# Mutating a nanobody against Entamoeba glucosamine 6-phosphate N-acetyltransferase

The starting design was a 124-residue nanobody, modelled with all three CDRs and one framework residue against Entamoeba glucosamine 6-phosphate N-acetyltransferase. Every structure and binding change here was computed, with nothing measured at the bench.

Target: MTSICSVTTSLPILNNVKFRVLEKEDYKKGISNILSELTNCEITEERFNIVFDEMQKSGRYNVIVGEDNNGKIVVTGTLLIERKFIHCGGLVGHIEDIVVTNSRRKEGLGKALIQKLIQIGKEKGCYKIVLDCQDGVKQFYEKCGIHYKDNCMAIYFNK

Starting binder: EVQLLESGGGEVQPGGSLRLSCAASGFTLDNYYMSWYRQAPGKQREWVSIIYTDGDTYYAESVKGRFTISRDNAKNTLYLQMSSLRAEDTAVYYCARYNSGFIYSRPHGPLIYWGQGTLVTVKP

In silico complex, binder last:
Amino acid sequence: MTSICSVTTSLPILNNVKFRVLEKEDYKKGISNILSELTNCEITEERFNIVFDEMQKSGRYNVIVGEDNNGKIVVTGTLLIERKFIHCGGLVGHIEDIVVTNSRRKEGLGKALIQKLIQIGKEKGCYKIVLDCQDGVKQFYEKCGIHYKDNCMAIYFNK
Amino acid sequence: EVQLLESGGGEVQPGGSLRLSCAASGFTLDNYYMSWYRQAPGKQREWVSIIYTDGDTYYAESVKGRFTISRDNAKNTLYLQMSSLRAEDTAVYYCARYNSGFIYSRPHGPLIYWGQGTLVTVKP
Repeated sequence: MTSICSVTTSLPILNNVKFRVLEKEDYKKGISNILSELTNCEITEERFNIVFDEMQKSGRYNVIVGEDNNGKIVVTGTLLIERKFIHCGGLVGHIEDIVVTNSRRKEGLGKALIQKLIQIGKEKGCYKIVLDCQDGVKQFYEKCGIHYKDNCMAIYFNK
Repeated sequence: EVQLLESGGGEVQPGGSLRLSCAASGFTLDNYYMSWYRQAPGKQREWVSIIYTDGDTYYAESVKGRFTISRDNAKNTLYLQMSSLRAEDTAVYYCARYNSGFIYSRPHGPLIYWGQGTLVTVKP
């Protein structure tokens, strides 16, 4: 058996959930509900379509969803690819906005999604992948091969 | 309504032990990552320990080997068993539920529901 990162890139279906790229029609499959579990804001379909078109035009967003056998989105996450001048014009992948719907959390879907995003980052030529997380979840990411590096600093303009 | 009610704090001598309890209501405790945080006077709130939905537990390095997080799902109650207490463990301890159980990322990450806190004082 190869490393866990190599093995997980070959697991497209887990517990009857298929991982794929977000489509505009996914709004009707519950994407706003699952994203509201992450923050206190339910995005409207009108706003979703605007954001979707912006993300598609930029070409920098890899939004992955997991769809169950009933056509509902039960997991999602984003890999944002940043172009840099350093590292001779290198690419950095940023993992963002990971959520598994409340009813499906004991099934390993979060780990499978992270591993898929890591593979996409490798395939796109990123020299590293980064994310920020709460202290309590560091061990989850360590098991996915993502290691503690340094602190996150932030300023918030909307209290 | 989600509520977290901590108890079990108090004064203790160095090397002593305390068990903190957090009674949860309004949700099923083992469907969420549950955590303990603490805040010493004049300091920022810091993570202490967490129990994952699958039962795996993790600890801040400063408390590893001295503190044990656990839960009783029948009582919907989270516990923190503290032993070999030191003066630097003096703090208000908070029970926390990670909203959505979830796991990741960005400085505005998932909402955390906090309890009111219980004071632990370790005498110098």

Numbering is sequential along each chain, not by an antibody scheme. In CDR1, D30 formed a salt bridge with target K106. Framework W47 and CDR2's I50, Y52 and Y58 covered the target helix spanning D135 to K143. CDR3 laid F102, I103 and Y104 on a hydrophobic patch formed by target I98, V100, F140 and Y141, while its R106 paired with target E96.

## Y33W and T53P

With Y33W in CDR1 and T53P in CDR2, predicted binding went up. Y33 had packed on target V137, and T53 had only grazed target R105 and K106. Both new residues packed on R105, which also gained a hydrogen bond from binder N31's backbone. Tryptophan and proline suit arginine's flat head and aliphatic stem, perhaps outweighing the lost salt bridge between binder R106 and target E96. Both mutations were carried forward in the incumbent, the best design so far.

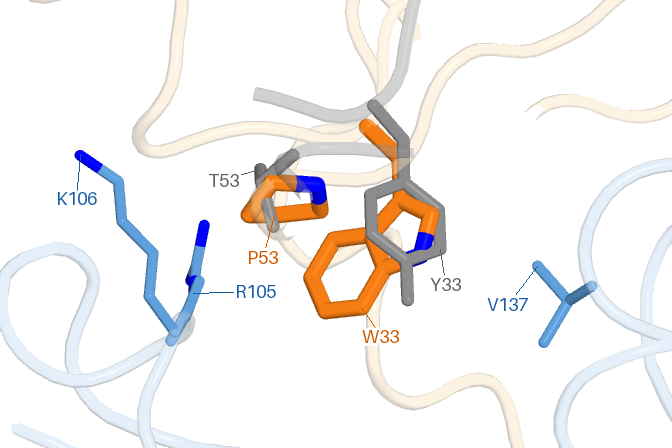
Y33W and T53P beside target R105, K106 and V137, with old side chains gray, new ones orange and target residues blue. The close-ups each come from a single predicted structure, whose polar contacts are dashed; the text goes by what most predictions agree on, which may be fewer bonds.

## S100I and I103W

My reading of the prediction was that S100I with I103W weakened binding. In CDR3, position 100 still packed on target L38, but 103 moved from target I98 to Q134. Tryptophan may have been too bulky for the isoleucine's spot.

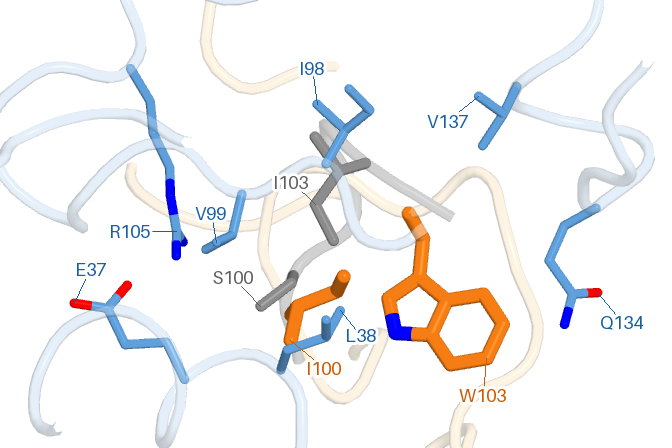
S100I and I103W with target L38, I98 and Q134.

## D54Y, Y58I, R106K and P110I

Against the target, these four mutations made for a far worse predicted binder. The variant could not be placed reliably. Of the replaced residues, only Y58 had held firm contacts, packing on target Q139 and hydrogen bonding to K143, so it was the likeliest suspect.

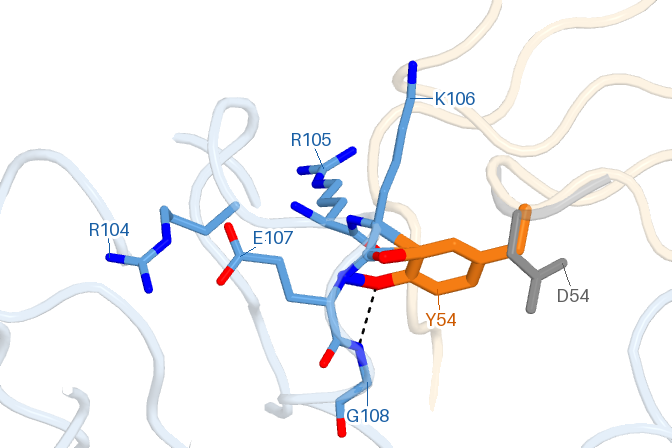
D54Y near target R105, K106 and E107.

## Y52I, S100W, F102L and Y104M

This variant looked neither better nor worse than the incumbent in the model, and was not kept. Binder I52 gave up the tyrosine's hydrogen bonds to the target helix backbone, while W100 and M104 packed on target L38 and L102 stayed on target V100 and G110. The pose shifted, and binder Y58 lost its bond to target K143 but gained packing on F140. New packing may have offset the lost polar contacts.

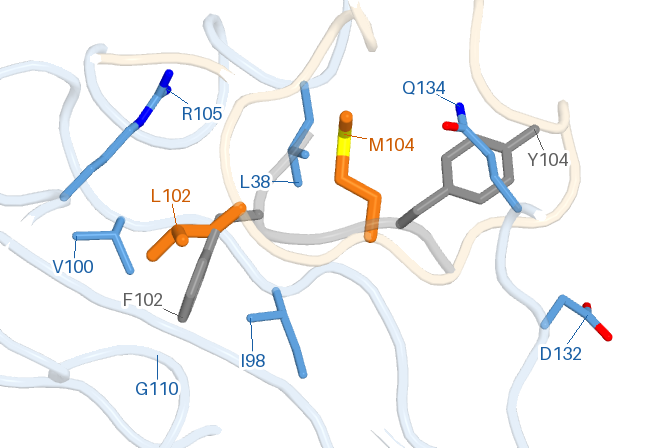
F102L and Y104M among target L38, V100, G110 and Q134.

## N31H, Y32L, I103L and L111Y

When these four mutations went in, computed binding went down. In CDR1, H31 lacked the backbone hydrogen bond to target R105, and L32 only brushed target N102 and R105, where tyrosine had packed. Binder L103 stayed on target I98, and Y111 reached target T39. A looser CDR1 seemed the most plausible cause.

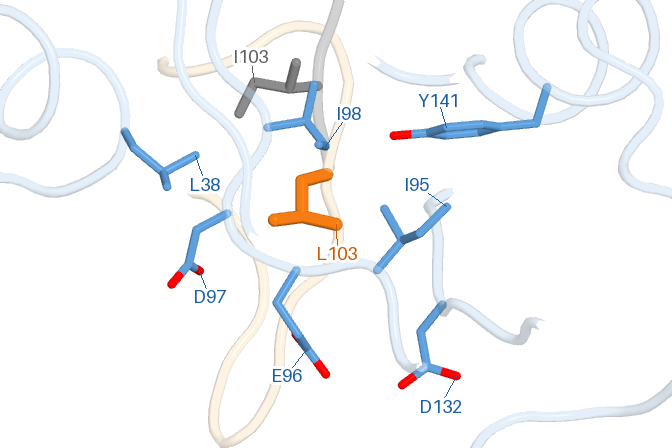
I103L near target I98, D132 and Y141.

## S100E and F102S

My guess from the model was that S100E with F102S weakened binding. Binder F102 had packed on target V100, G110 and F140, and serine kept none of that. Binder E100 also left target L38, and CDR1 lost contacts. Putting polar side chains against a greasy surface probably hurt, though neither mutation was tested alone.

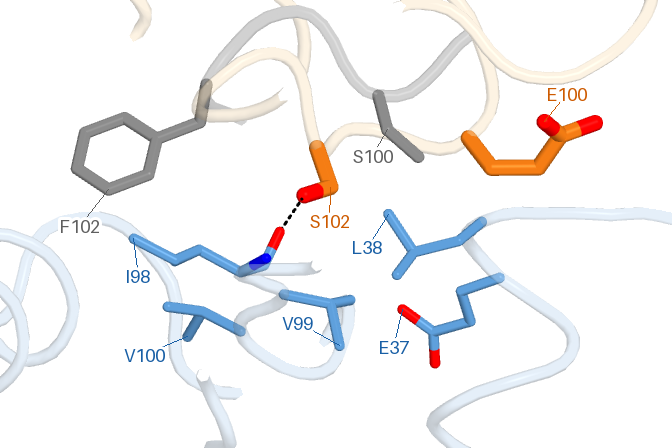
S100E and F102S near target L38, I98 and V100, with the old binder laid onto the new pose.

## Y104F

Against the target, Y104F made for an essentially unchanged predicted binder, so the incumbent stayed. The ring still packed on target C133 and Q134, and its backbone gained hydrogen bonds to target D132 and C133. The hydroxyl appeared dispensable.

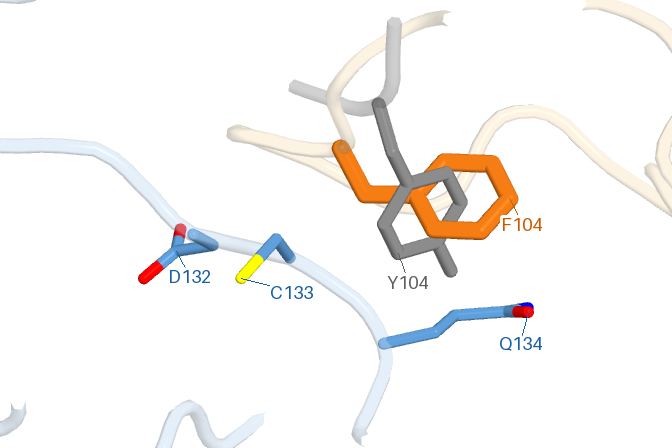
Y104F beside target D132, C133 and Q134.

## F102V

The F102V variant looked level with the incumbent in predicted binding and was set aside. Valine packed on target I98 instead of V100, G110 and F140, while binder I103 picked up target Y141. A smaller hydrophobic side chain apparently sufficed.

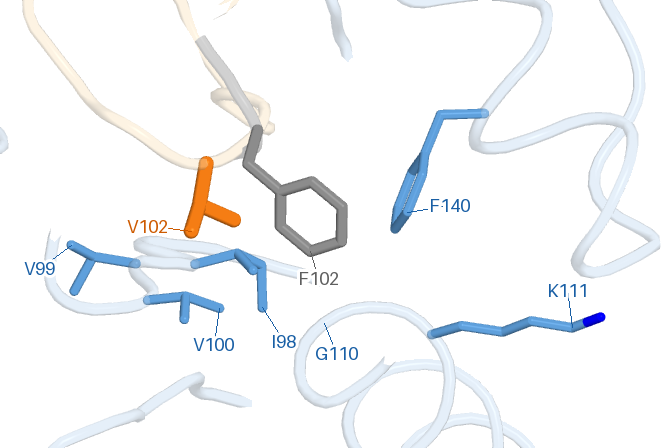
F102V among target I98, V100, G110 and F140.

## Y58N

With Y58N alone, predicted binding fell steeply. No dependable pose emerged. The CDR2 tyrosine had lain on target Q139 and bonded to K143, and asparagine has neither its broad face nor its reach. Since an earlier variant lost the K143 bond at no net cost, I inferred that the ring's packing mattered more.

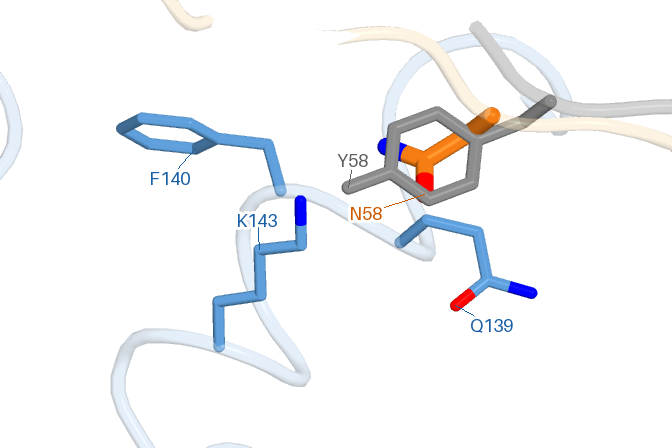
Y58N beside target Q139, F140 and K143.

## Y58R and Y98R

My take on the prediction was that Y58R with Y98R greatly weakened binding. The tyrosines had packed on target Q139 and Q134 respectively, and the new complex was too uncertain to interpret. Arginine at 58 would remove the ring and could repel target K143, although Y98R may have contributed too.

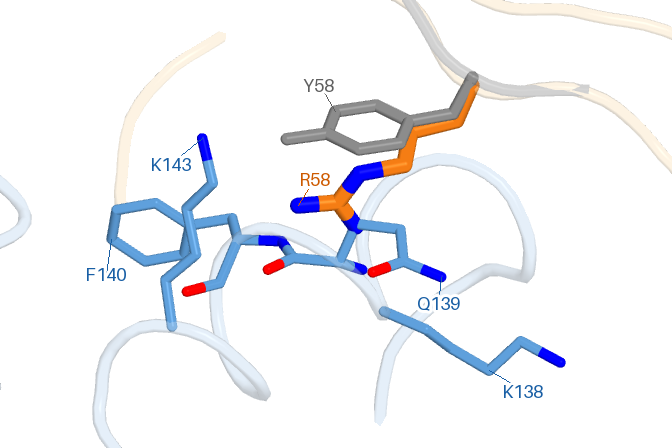
Y58R near target Q139, F140 and K143, with the variant laid onto the earlier pose.

## W33D, F102L, S105I and P110T

These mutations made for a much poorer binder in the model. There was no trustworthy pose to inspect. Binder S105 and P110 had contributed little contact, and F102L had been tolerated in other company. That pointed tentatively to W33D, since aspartate, despite its complementary charge, cannot cover target R105 as tryptophan did.

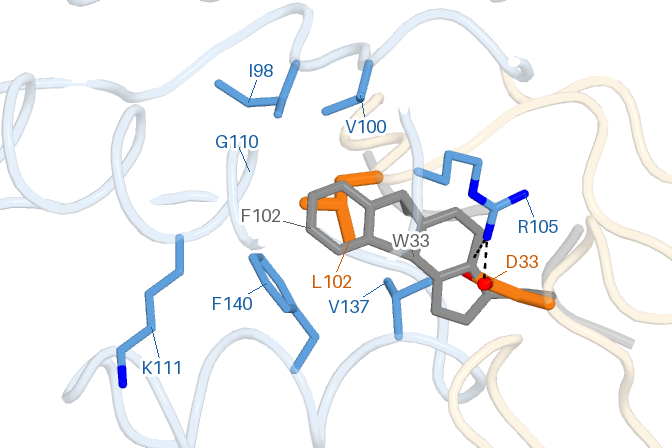
W33D and F102L with target V100, R105, G110 and F140.

## Y52F, Y58N, Y104F and R106S

This variant looked like a far worse predicted binder than the incumbent. Its placement was unresolved. Y58N had been similarly damaging alone and could explain the result, masking any effect of removing binder Y52's hydroxyl or R106's charge.

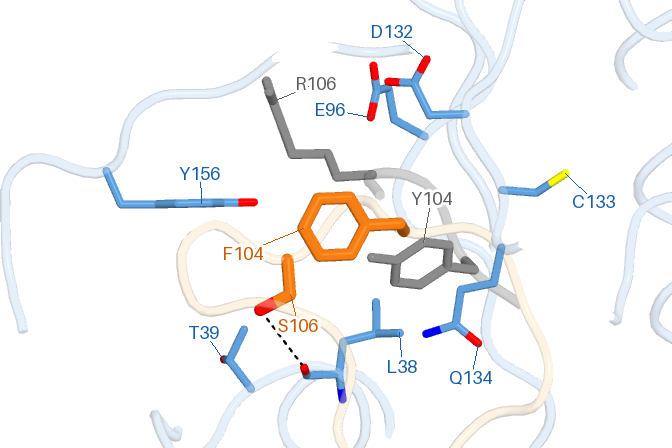
Y104F and R106S near target E96, D132, C133 and Q134.

## P107D

With P107D in CDR3, predicted binding rose, and this became the incumbent. Proline had skimmed target Q134, and aspartate found no steady partner, so its own contacts did not explain the gain. Elsewhere, binder R106 regained its salt bridge with target E96, and binder N99 swapped a hydrogen bond to target E37 for one to R105. Removing proline's backbone constraint may have let the loop resettle.

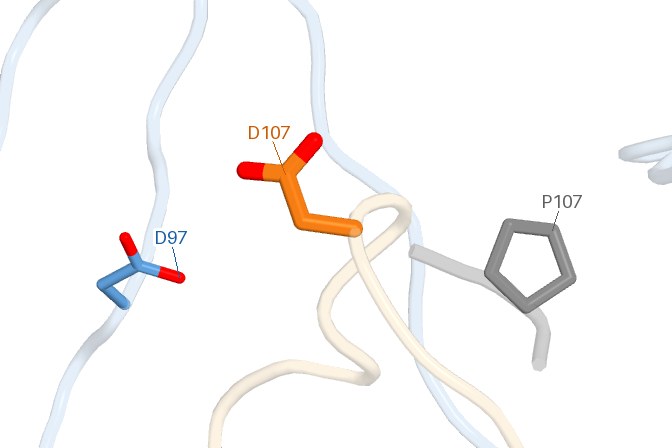
P107D near target D97, with the old binder laid onto the new pose.

## D30E, F102N, I103L and S105R

Going by the model, my guess was that this set weakened binding. Binder E30 kept the salt bridge with target K106, and positions 103 and 105 made little contact before or after. Binder N102 retained target I98 but lost packing on G110 and F140 and a backbone hydrogen bond to Y141. A polar residue at 102 was again the probable liability.

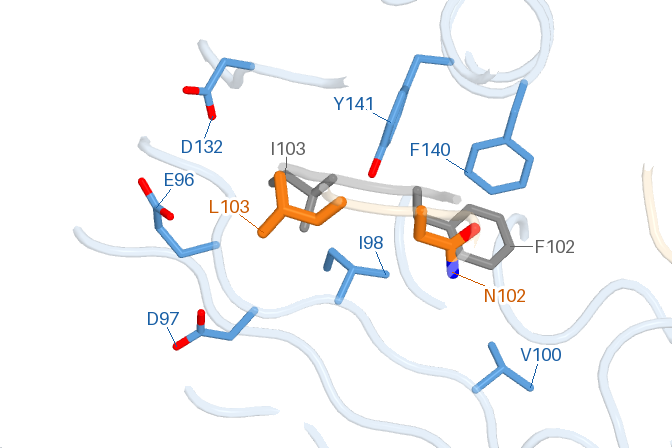
F102N and I103L among target I98, D132, F140 and Y141.

## D54N, G101L, Y104S and P110G

Against the target, these four made for a better predicted binder, and all were kept. Binder Y104 had packed on target D132, whereas serine hydrogen bonded to target E96. Binder N54, L101 and G110 made only glancing contact. A small hydrogen bond donor may suit this acidic patch, and glycine may have freed the loop, but no single mutation could be credited.

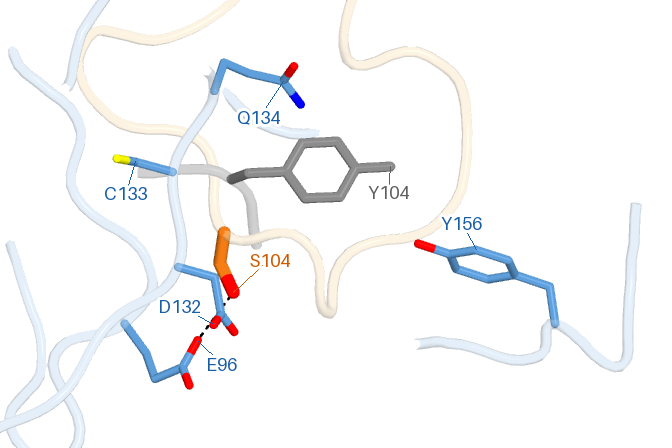
Y104S near target E96, D132 and Y156.

## The resulting design

The best design carried Y33W, T53P, D54N, G101L, Y104S, P107D and P110G. It was predicted to bind far better than the start, with moderate confidence in the modelled interface.

Final binder: EVQLLESGGGEVQPGGSLRLSCAASGFTLDNYWMSWYRQAPGKQREWVSIIYPNGDTYYAESVKGRFTISRDNAKNTLYLQMSSLRAEDTAVYYCARYNSLFISSRDHGGLIYWGQGTLVTVKP

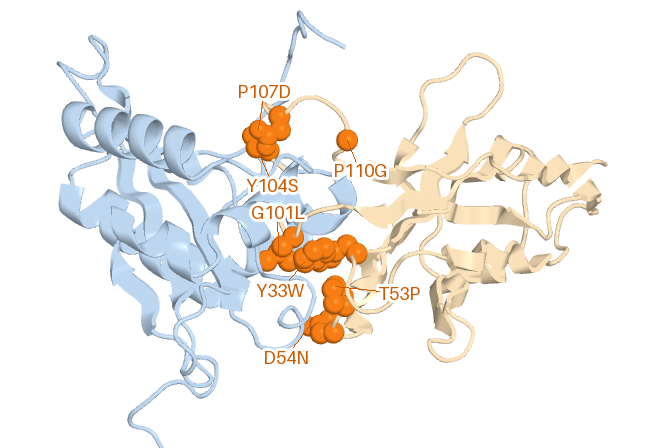
The whole final complex, with the target pale blue, the binder pale orange and side chains that differ from the start as orange spheres.

## What this target wants

The predictions most clearly favored tyrosine at binder 58, against target Q139 and K143, with binder W47, I50 and Y52 covering the same helix. Around target N102, R105 and K106, they favored the binder's W33 and P53 together, alongside N31, Y32 and an acidic residue at 30.

In CDR3, they favored a hydrophobic residue at 102, though it did not have to be aromatic. Further along, the best design shed two prolines and made polar contacts: binder S104 and R106 with target E96, and binder S105 with target D132.

The main change to avoid was replacing binder Y58. On weaker evidence from combined mutations, the predictions also disfavored a polar residue at 102, aspartate at 33, and replacing N31 and Y32.